Reshaping a minibinder against a VapC toxin

The target is a VapC family toxin from a type II toxin-antitoxin system: MIGLDTNVVVRYLVQDDPRQSPIASALIEDLTEADPGYLSLVTVVEVYWVLRRAYKVPGARCVEVLNGLLDARELRVERDEVVRSALAECRSGVDFADAVIAELGRAAGCQRTETFDRRAARHHAMHLIDEGAAAPNRPEPAATSSTSSEKTGLASTTAPVHTRTSG

The starting design is a 64-residue minibinder: MKSYILSLFPYALRYNLDKYGPERAREVARYRAENFEEARPAVQRFFDEGGDFERVIEEFRRLQ

Backbone model:
């Protein structure tokens, strides 16, 4: 079993590098169910962000792509049950990366995940912090409905591209 | 070719055009036509007609 870095998966999926995309394809197509490629959860989230932020792929299309990776018998995804649950939450408008954060927190036994992001707070396990409230020890029942959108498209350097994808 | 890979071609072409310019975008389009039969007719038409990237991008979006 071999691990696959974000750039290998991106070259395979996007097929936009005449030198590296064929190499990535040959590598992945030689994998089998008995000797699979491994995708860490960090790699899956980074692939998502590269598609969303660099390639401007719509969220629904990213969900289709990630489901395709999960269904590949030659690929083993870390915590694939978490990833599938997170993808299912995207139907309700929750962003995939936020859904992964919330699902991991829930699986670890967290009562809730705190967020400043109204779109993320649409996830039932997330709570929107009240920025106008007193000290942070105030109880936060599952108020929930307002936040799971992408960050508003700010050209933030927090975009996944600082993962040094060659190209 | 898996359908979700084909569906990413218009985004790949747009990205390479905007970031690296028309020469790189042509190289990407040629690579796709040479390696993915489904892309070949639209890419060939693009090169034969003098290269309108917006038209090729839109045609691939309509196919997917």

The binder's first helix lies across a hydrophobic patch around target Leu13, Val57 and Val65. Its second helix meets a more polar loop carrying target Gln15, Asp16 and Pro18. All structures and effects on binding here are computed, not measured.

What happens with tryptophan in place of the binder's Ala12, valine in place of Tyr15 and leucine in place of Tyr31? The predicted effect is strongly negative, and the mutant cannot be placed reliably on the target. Binder Ala12 sits near target Val14, Asp16 and Tyr55, so tryptophan may crowd them, though losing two interface tyrosines could also matter.

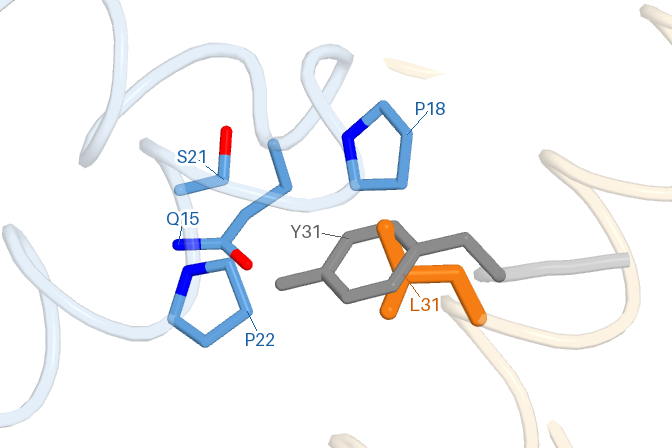
Leucine (orange) in place of binder Tyr31 (gray), with target Gln15, Pro18, Ser21 and Pro22 (blue). In every panel, a dashed line is a polar contact in that particular model; the description keeps to bonds found in a majority of the models.

How about phenylalanine in place of Leu8, and histidine in place of both Tyr15 and Asn16? This first-helix mutant is expected to be a weaker binder. The phenylalanine adds target Leu51 to leucine's contacts, and the histidines hydrogen-bond to target Ala54 and Asp16. However, binder Arg24 loses its hydrogen bond to the target's Asp16 backbone, which may outweigh the gains.

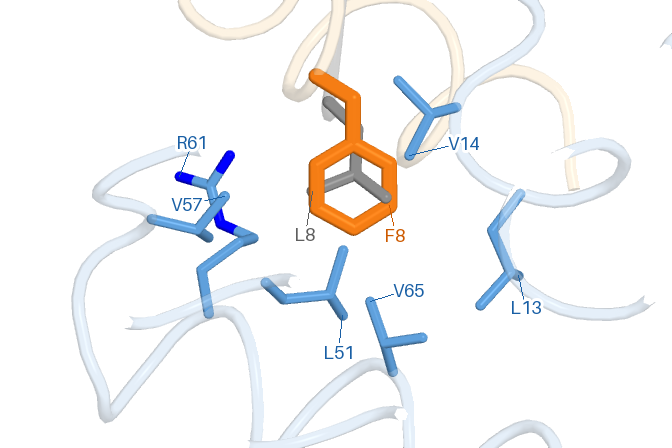
Phenylalanine in place of Leu8, with target Leu13, Leu51, Val57 and Val65.

What does valine in place of Tyr15 do alongside asparagine in place of Tyr31? Predicted binding weakens. Valine keeps target Tyr55 but loses Ala54. Asparagine only grazes target Pro18, where tyrosine covered Pro18, Ser21 and Pro22 and hydrogen-bonded to Gln15. Both may be too short.

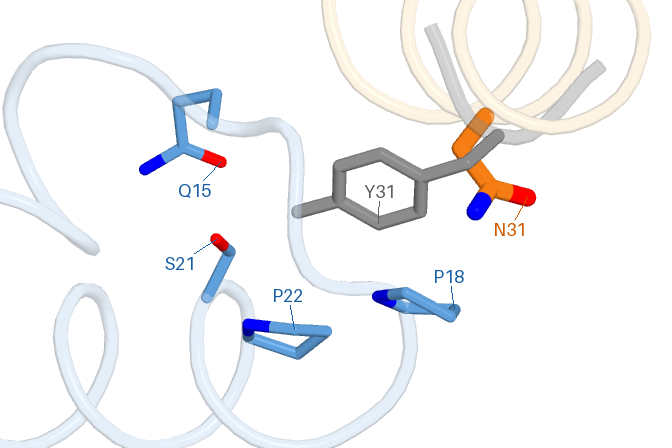
Asparagine in place of Tyr31, with target Gln15 and Pro18.

What if the first helix has phenylalanine in place of Tyr4, leucine in place of Ile5 and valine in place of Leu8? The predicted effect is negative. The first two keep their partners, but valine hardly reaches target Leu13, Val57 and Val65, probably leaving the hydrophobic patch underfilled.

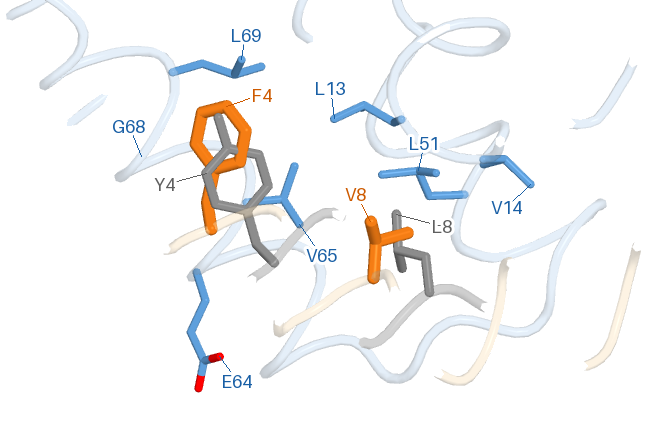
Phenylalanine in place of Tyr4 and valine in place of Leu8, with target Leu13 and Val65.

How does the binder fare with tryptophan in place of Ile5, glutamine in place of Tyr20 and tyrosine in place of Val28? It is expected to bind more weakly. The binder shifts, and position 5 leaves target Tyr12 and Leu13. The new tyrosine meets target Val14 and Gln15 instead of Asp16. The glutamine gains a hydrogen bond to that aspartate's backbone, but binder Asn16 and Arg24 both lose their bonds to the residue.

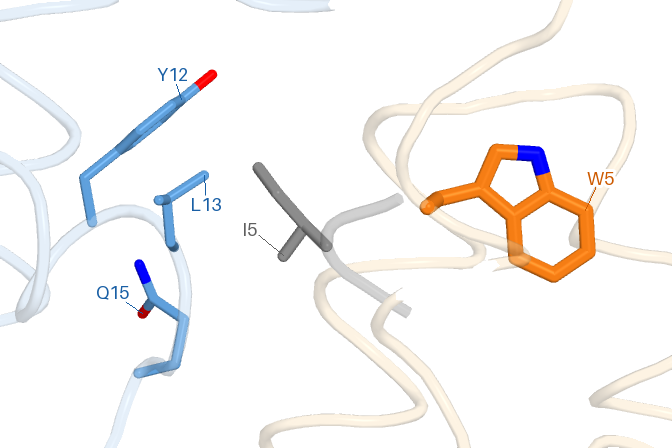
Tryptophan in place of Ile5, with target Tyr12, Leu13 and Gln15.

And leucine in place of Tyr11, glutamine in place of Tyr20 and valine in place of Tyr31? A much weaker binder is predicted, with no dependable bound structure. Removing the rings that lay against target Val57 and Pro58 on one side and Gln15 and Pro18 on the other may loosen both helices.

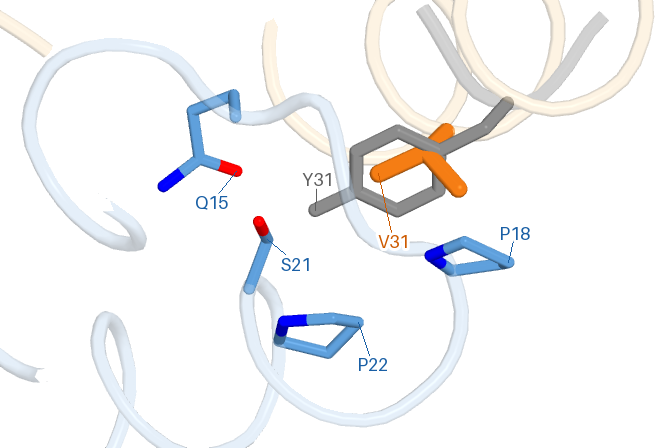
Valine in place of Tyr31, with target Gln15 and Pro18.

What comes of methionine in place of Phe9 and histidine in place of Phe36? The predicted effect is positive, making this the best design so far. The contacts do not explain why: position 9 has no consistent target partner before or after, and position 36, in a loop, loses its packing against target Gln15.

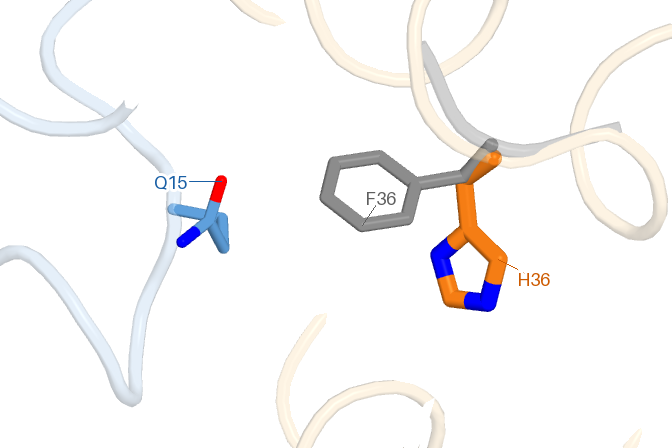
Histidine in place of Phe36, with target Gln15.

With those carried forward, what about isoleucine in place of Tyr4 and alanine in place of Tyr31? This mutant is expected to be a weaker binder. Isoleucine holds target Val65 and Gly68 but drops Leu13, while alanine gives up all of tyrosine's contacts. New packing by binder Met1 and Ile5 apparently cannot compensate.

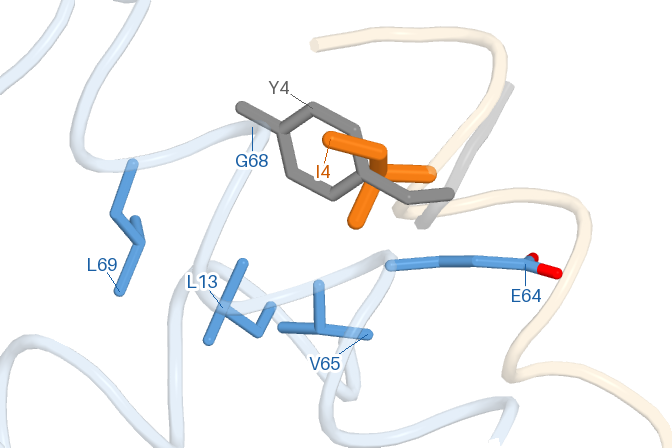
Isoleucine in place of Tyr4, with target Leu13, Val65 and Gly68.

What if the second helix carries asparagine in place of Val28 and tryptophan in place of Tyr31? Predicted binding falls sharply. Tryptophan still lies against target Gln15, Pro18 and Pro22, but without the hydrogen bond. Asparagine only brushes target Asp16, which also loses its bonds to binder Asn16 and Arg24, so the hold on the loop seems to unravel.

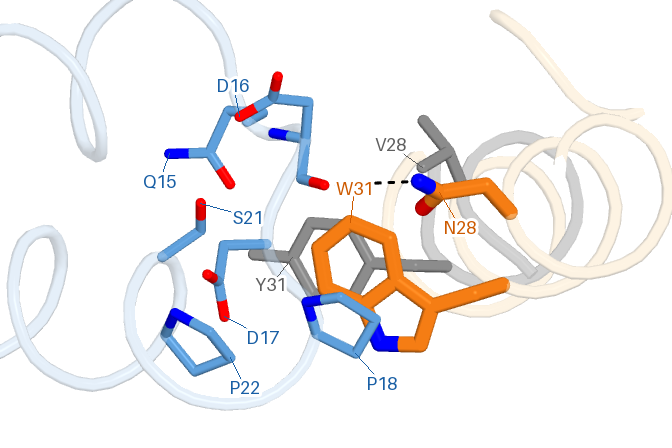
Tryptophan in place of Tyr31 and asparagine in place of Val28, with target Gln15, Asp16 and Pro18.

How about tryptophan in place of Tyr4, glutamine in place of Tyr31 and isoleucine in place of Arg32? The predicted effect is negative. Tryptophan trades target Gly68 for Glu64, and neighboring binder Ile5 leaves target Tyr12 and Leu13. The other two replacements forfeit hydrogen bonds to target Gln15 and the Val14 backbone.

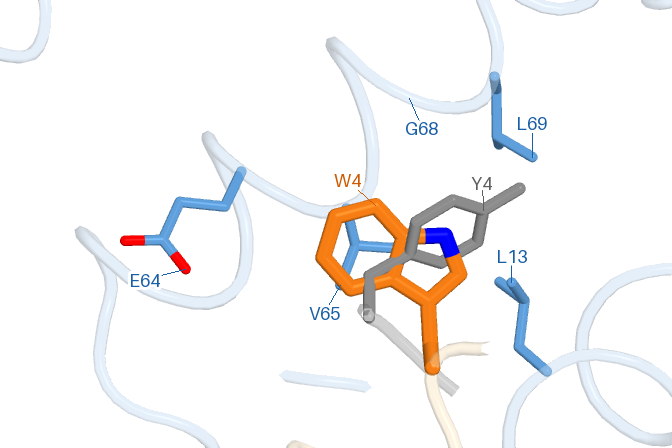
Tryptophan in place of Tyr4, with target Leu13, Glu64 and Val65.

What follows from glutamate in place of Tyr4, histidine in place of Tyr31 and leucine in place of Phe60? The mutant is expected to be a stronger binder and becomes the best design so far. Histidine, a compact polar ring, preserves the hydrogen bond to target Gln15 and the contacts with Pro18 and Pro22. Glutamate keeps only target Val65, perhaps making room for binder Met1, which settles against target Tyr12, Gly68 and Leu69. Position 60 stays off the interface.

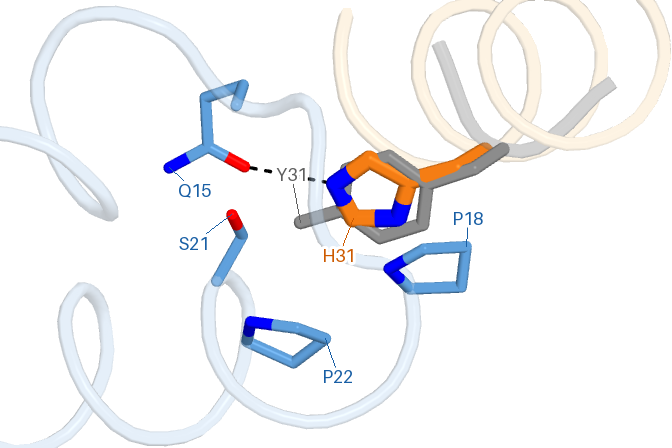
Histidine in place of Tyr31, with target Gln15, Pro18 and Pro22.

From there, what do methionine in place of Leu8 and asparagine in place of Glu27 do? They weaken predicted binding. Methionine adds target Arg61 to leucine's partners, while asparagine lets go of target Pro18. Either that loss or methionine's greater flexibility could be responsible.

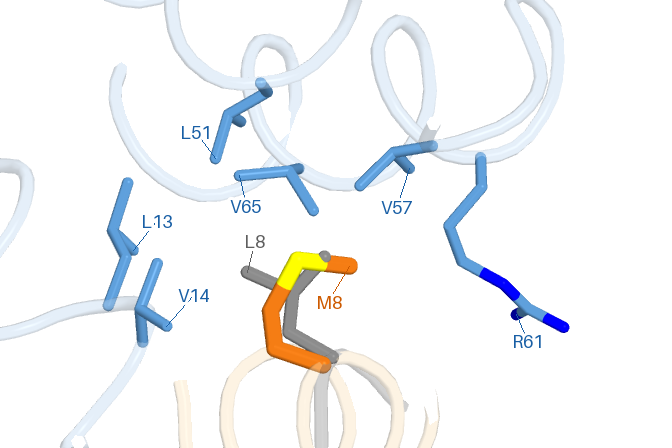
Methionine in place of Leu8, with target Leu13, Val57, Arg61 and Val65.

What about leucine in place of Glu4, with alanine in place of both Asp48 and Glu58? A weaker binder is expected. Leucine regains target Leu13 and Gly68, but binder Met1 moves off Gly68 and binder His31 loses target Pro22. The alanines lie outside the interface, though removing charges could matter indirectly.

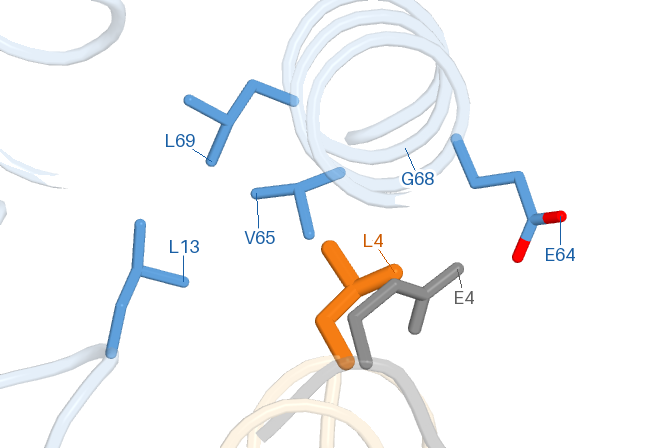
Leucine in place of Glu4, with target Leu13, Val65 and Gly68.

How does asparagine in place of Glu4 combine with leucine in place of Arg24? The predicted effect is strongly negative, and no trustworthy placement emerges. Leucine cannot reproduce arginine's hydrogen bond to the target's Asp16 backbone, a plausible cause, although the replacement beside target Val65 may contribute.

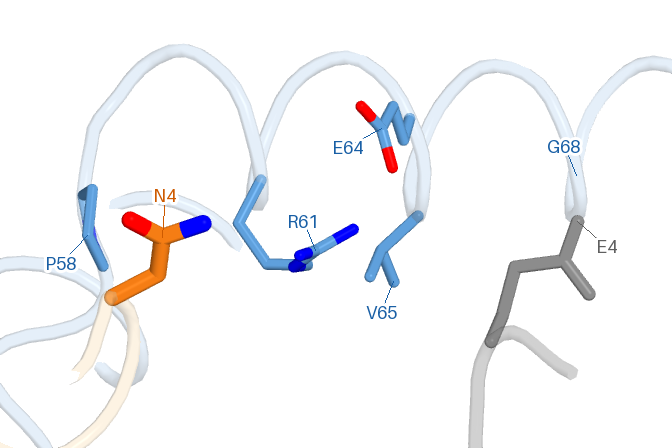
Asparagine in place of Glu4, overlaid on the earlier design's pose, with target Arg61, Glu64 and Val65.

What happens with serine in place of Arg32 and phenylalanine in place of His36? Predicted binding strengthens, and both join the best design so far. Serine gives up arginine's contacts with target Val14 and Gln15, while phenylalanine rests against Gln15, as histidine by now also does. The benefit may be indirect: binder Glu4, Ile5 and Leu8 gain target Gly68, Gln15 and Leu51, respectively.

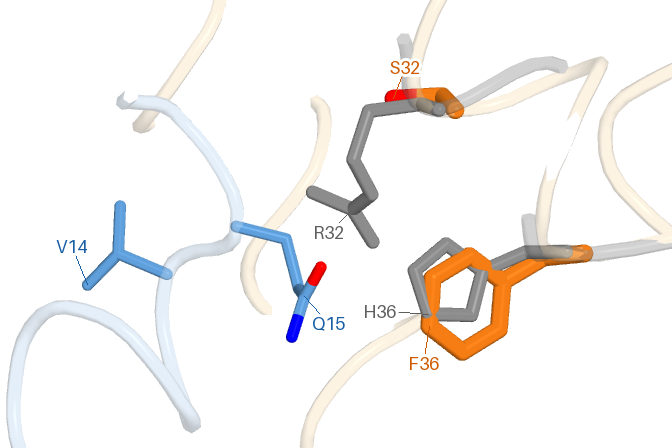
Serine in place of Arg32 and phenylalanine in place of His36, with target Val14 and Gln15.

What of glutamate in place of Ile5 and valine in place of Ala12? This mutant is expected to be a much weaker binder. Glutamate loses target Tyr12 and Gln15 and puts a charge against hydrophobic Leu13. Valine presses on target Val14, Asp16 and Tyr55, which alanine only skims, and may prop the helix away, since binder Leu8 loses target Leu51.

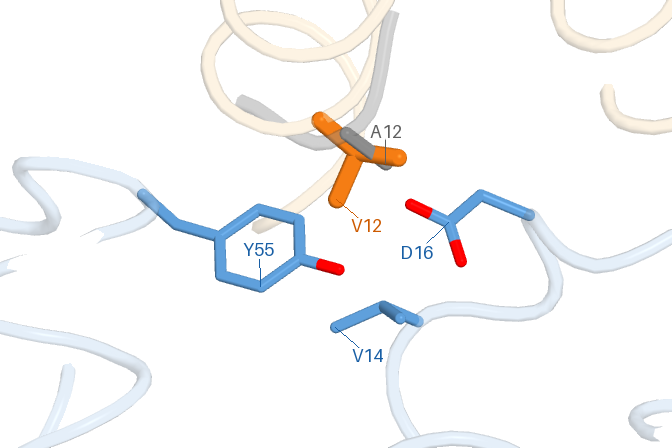
Valine in place of Ala12, with target Val14, Asp16 and Tyr55.

How about proline in place of Ser7 and leucine in place of Ala12? Predicted binding drops steeply, leaving the bound arrangement uncertain. Proline may distort the first helix where serine meets target Arg61, and leucine may overfill alanine's space.

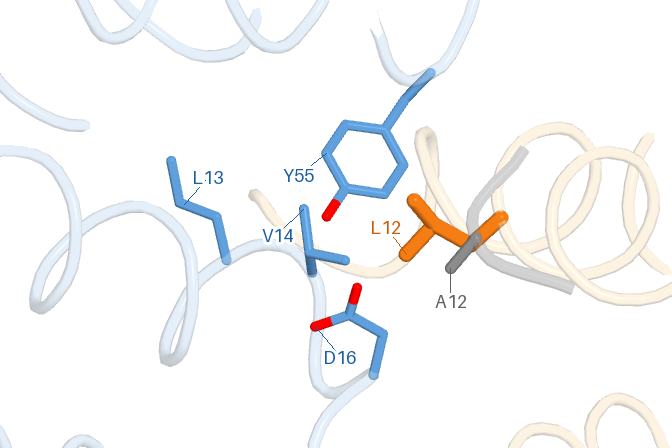
Leucine in place of Ala12, with target Val14, Asp16 and Tyr55.

The best design overall is expected to be a much stronger binder than the start. It has glutamate in place of Tyr4, methionine in place of Phe9, histidine in place of Tyr31, serine in place of Arg32 and leucine in place of Phe60, with Phe36 restored.

Its sequence is: MKSEILSLMPYALRYNLDKYGPERAREVARHSAENFEEARPAVQRFFDEGGDFERVIEELRRLQ

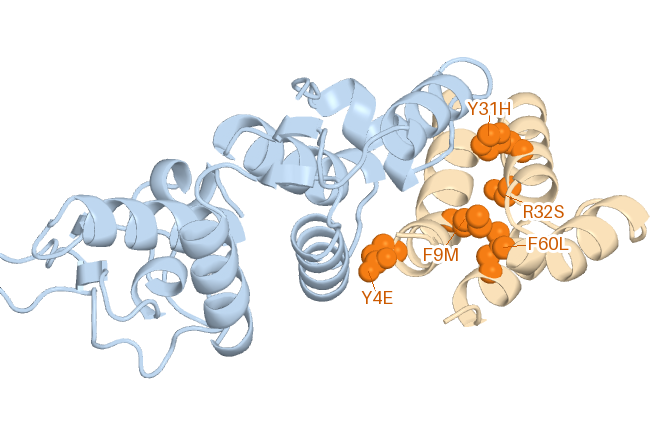
The final complex, with the target pale blue, the binder pale orange and side chains that differ from the start as orange spheres.

What does this target want? Every mutant combines replacements, so lessons about single positions are inferences. Along the hydrophobic patch, the predictions favor medium-sized aliphatic side chains, the binder's Ile5 and Leu8, followed by aromatic Tyr11 and Tyr15 and a small Ala12. Position 4 need not be hydrophobic: glutamate serves when binder Met1 packs alongside it.

At the target's loop, the predictions favor hydrogen bonds, from binder Asn16 and Arg24 to target Asp16, and from histidine or tyrosine at position 31 to target Gln15. They disfavor bulk at position 12, charge at position 5, proline within the first helix and side chains at position 31 that give up the hydrogen bond. Extra contacts at one position do not seem to pay when they cost the binder part of its hold on that loop.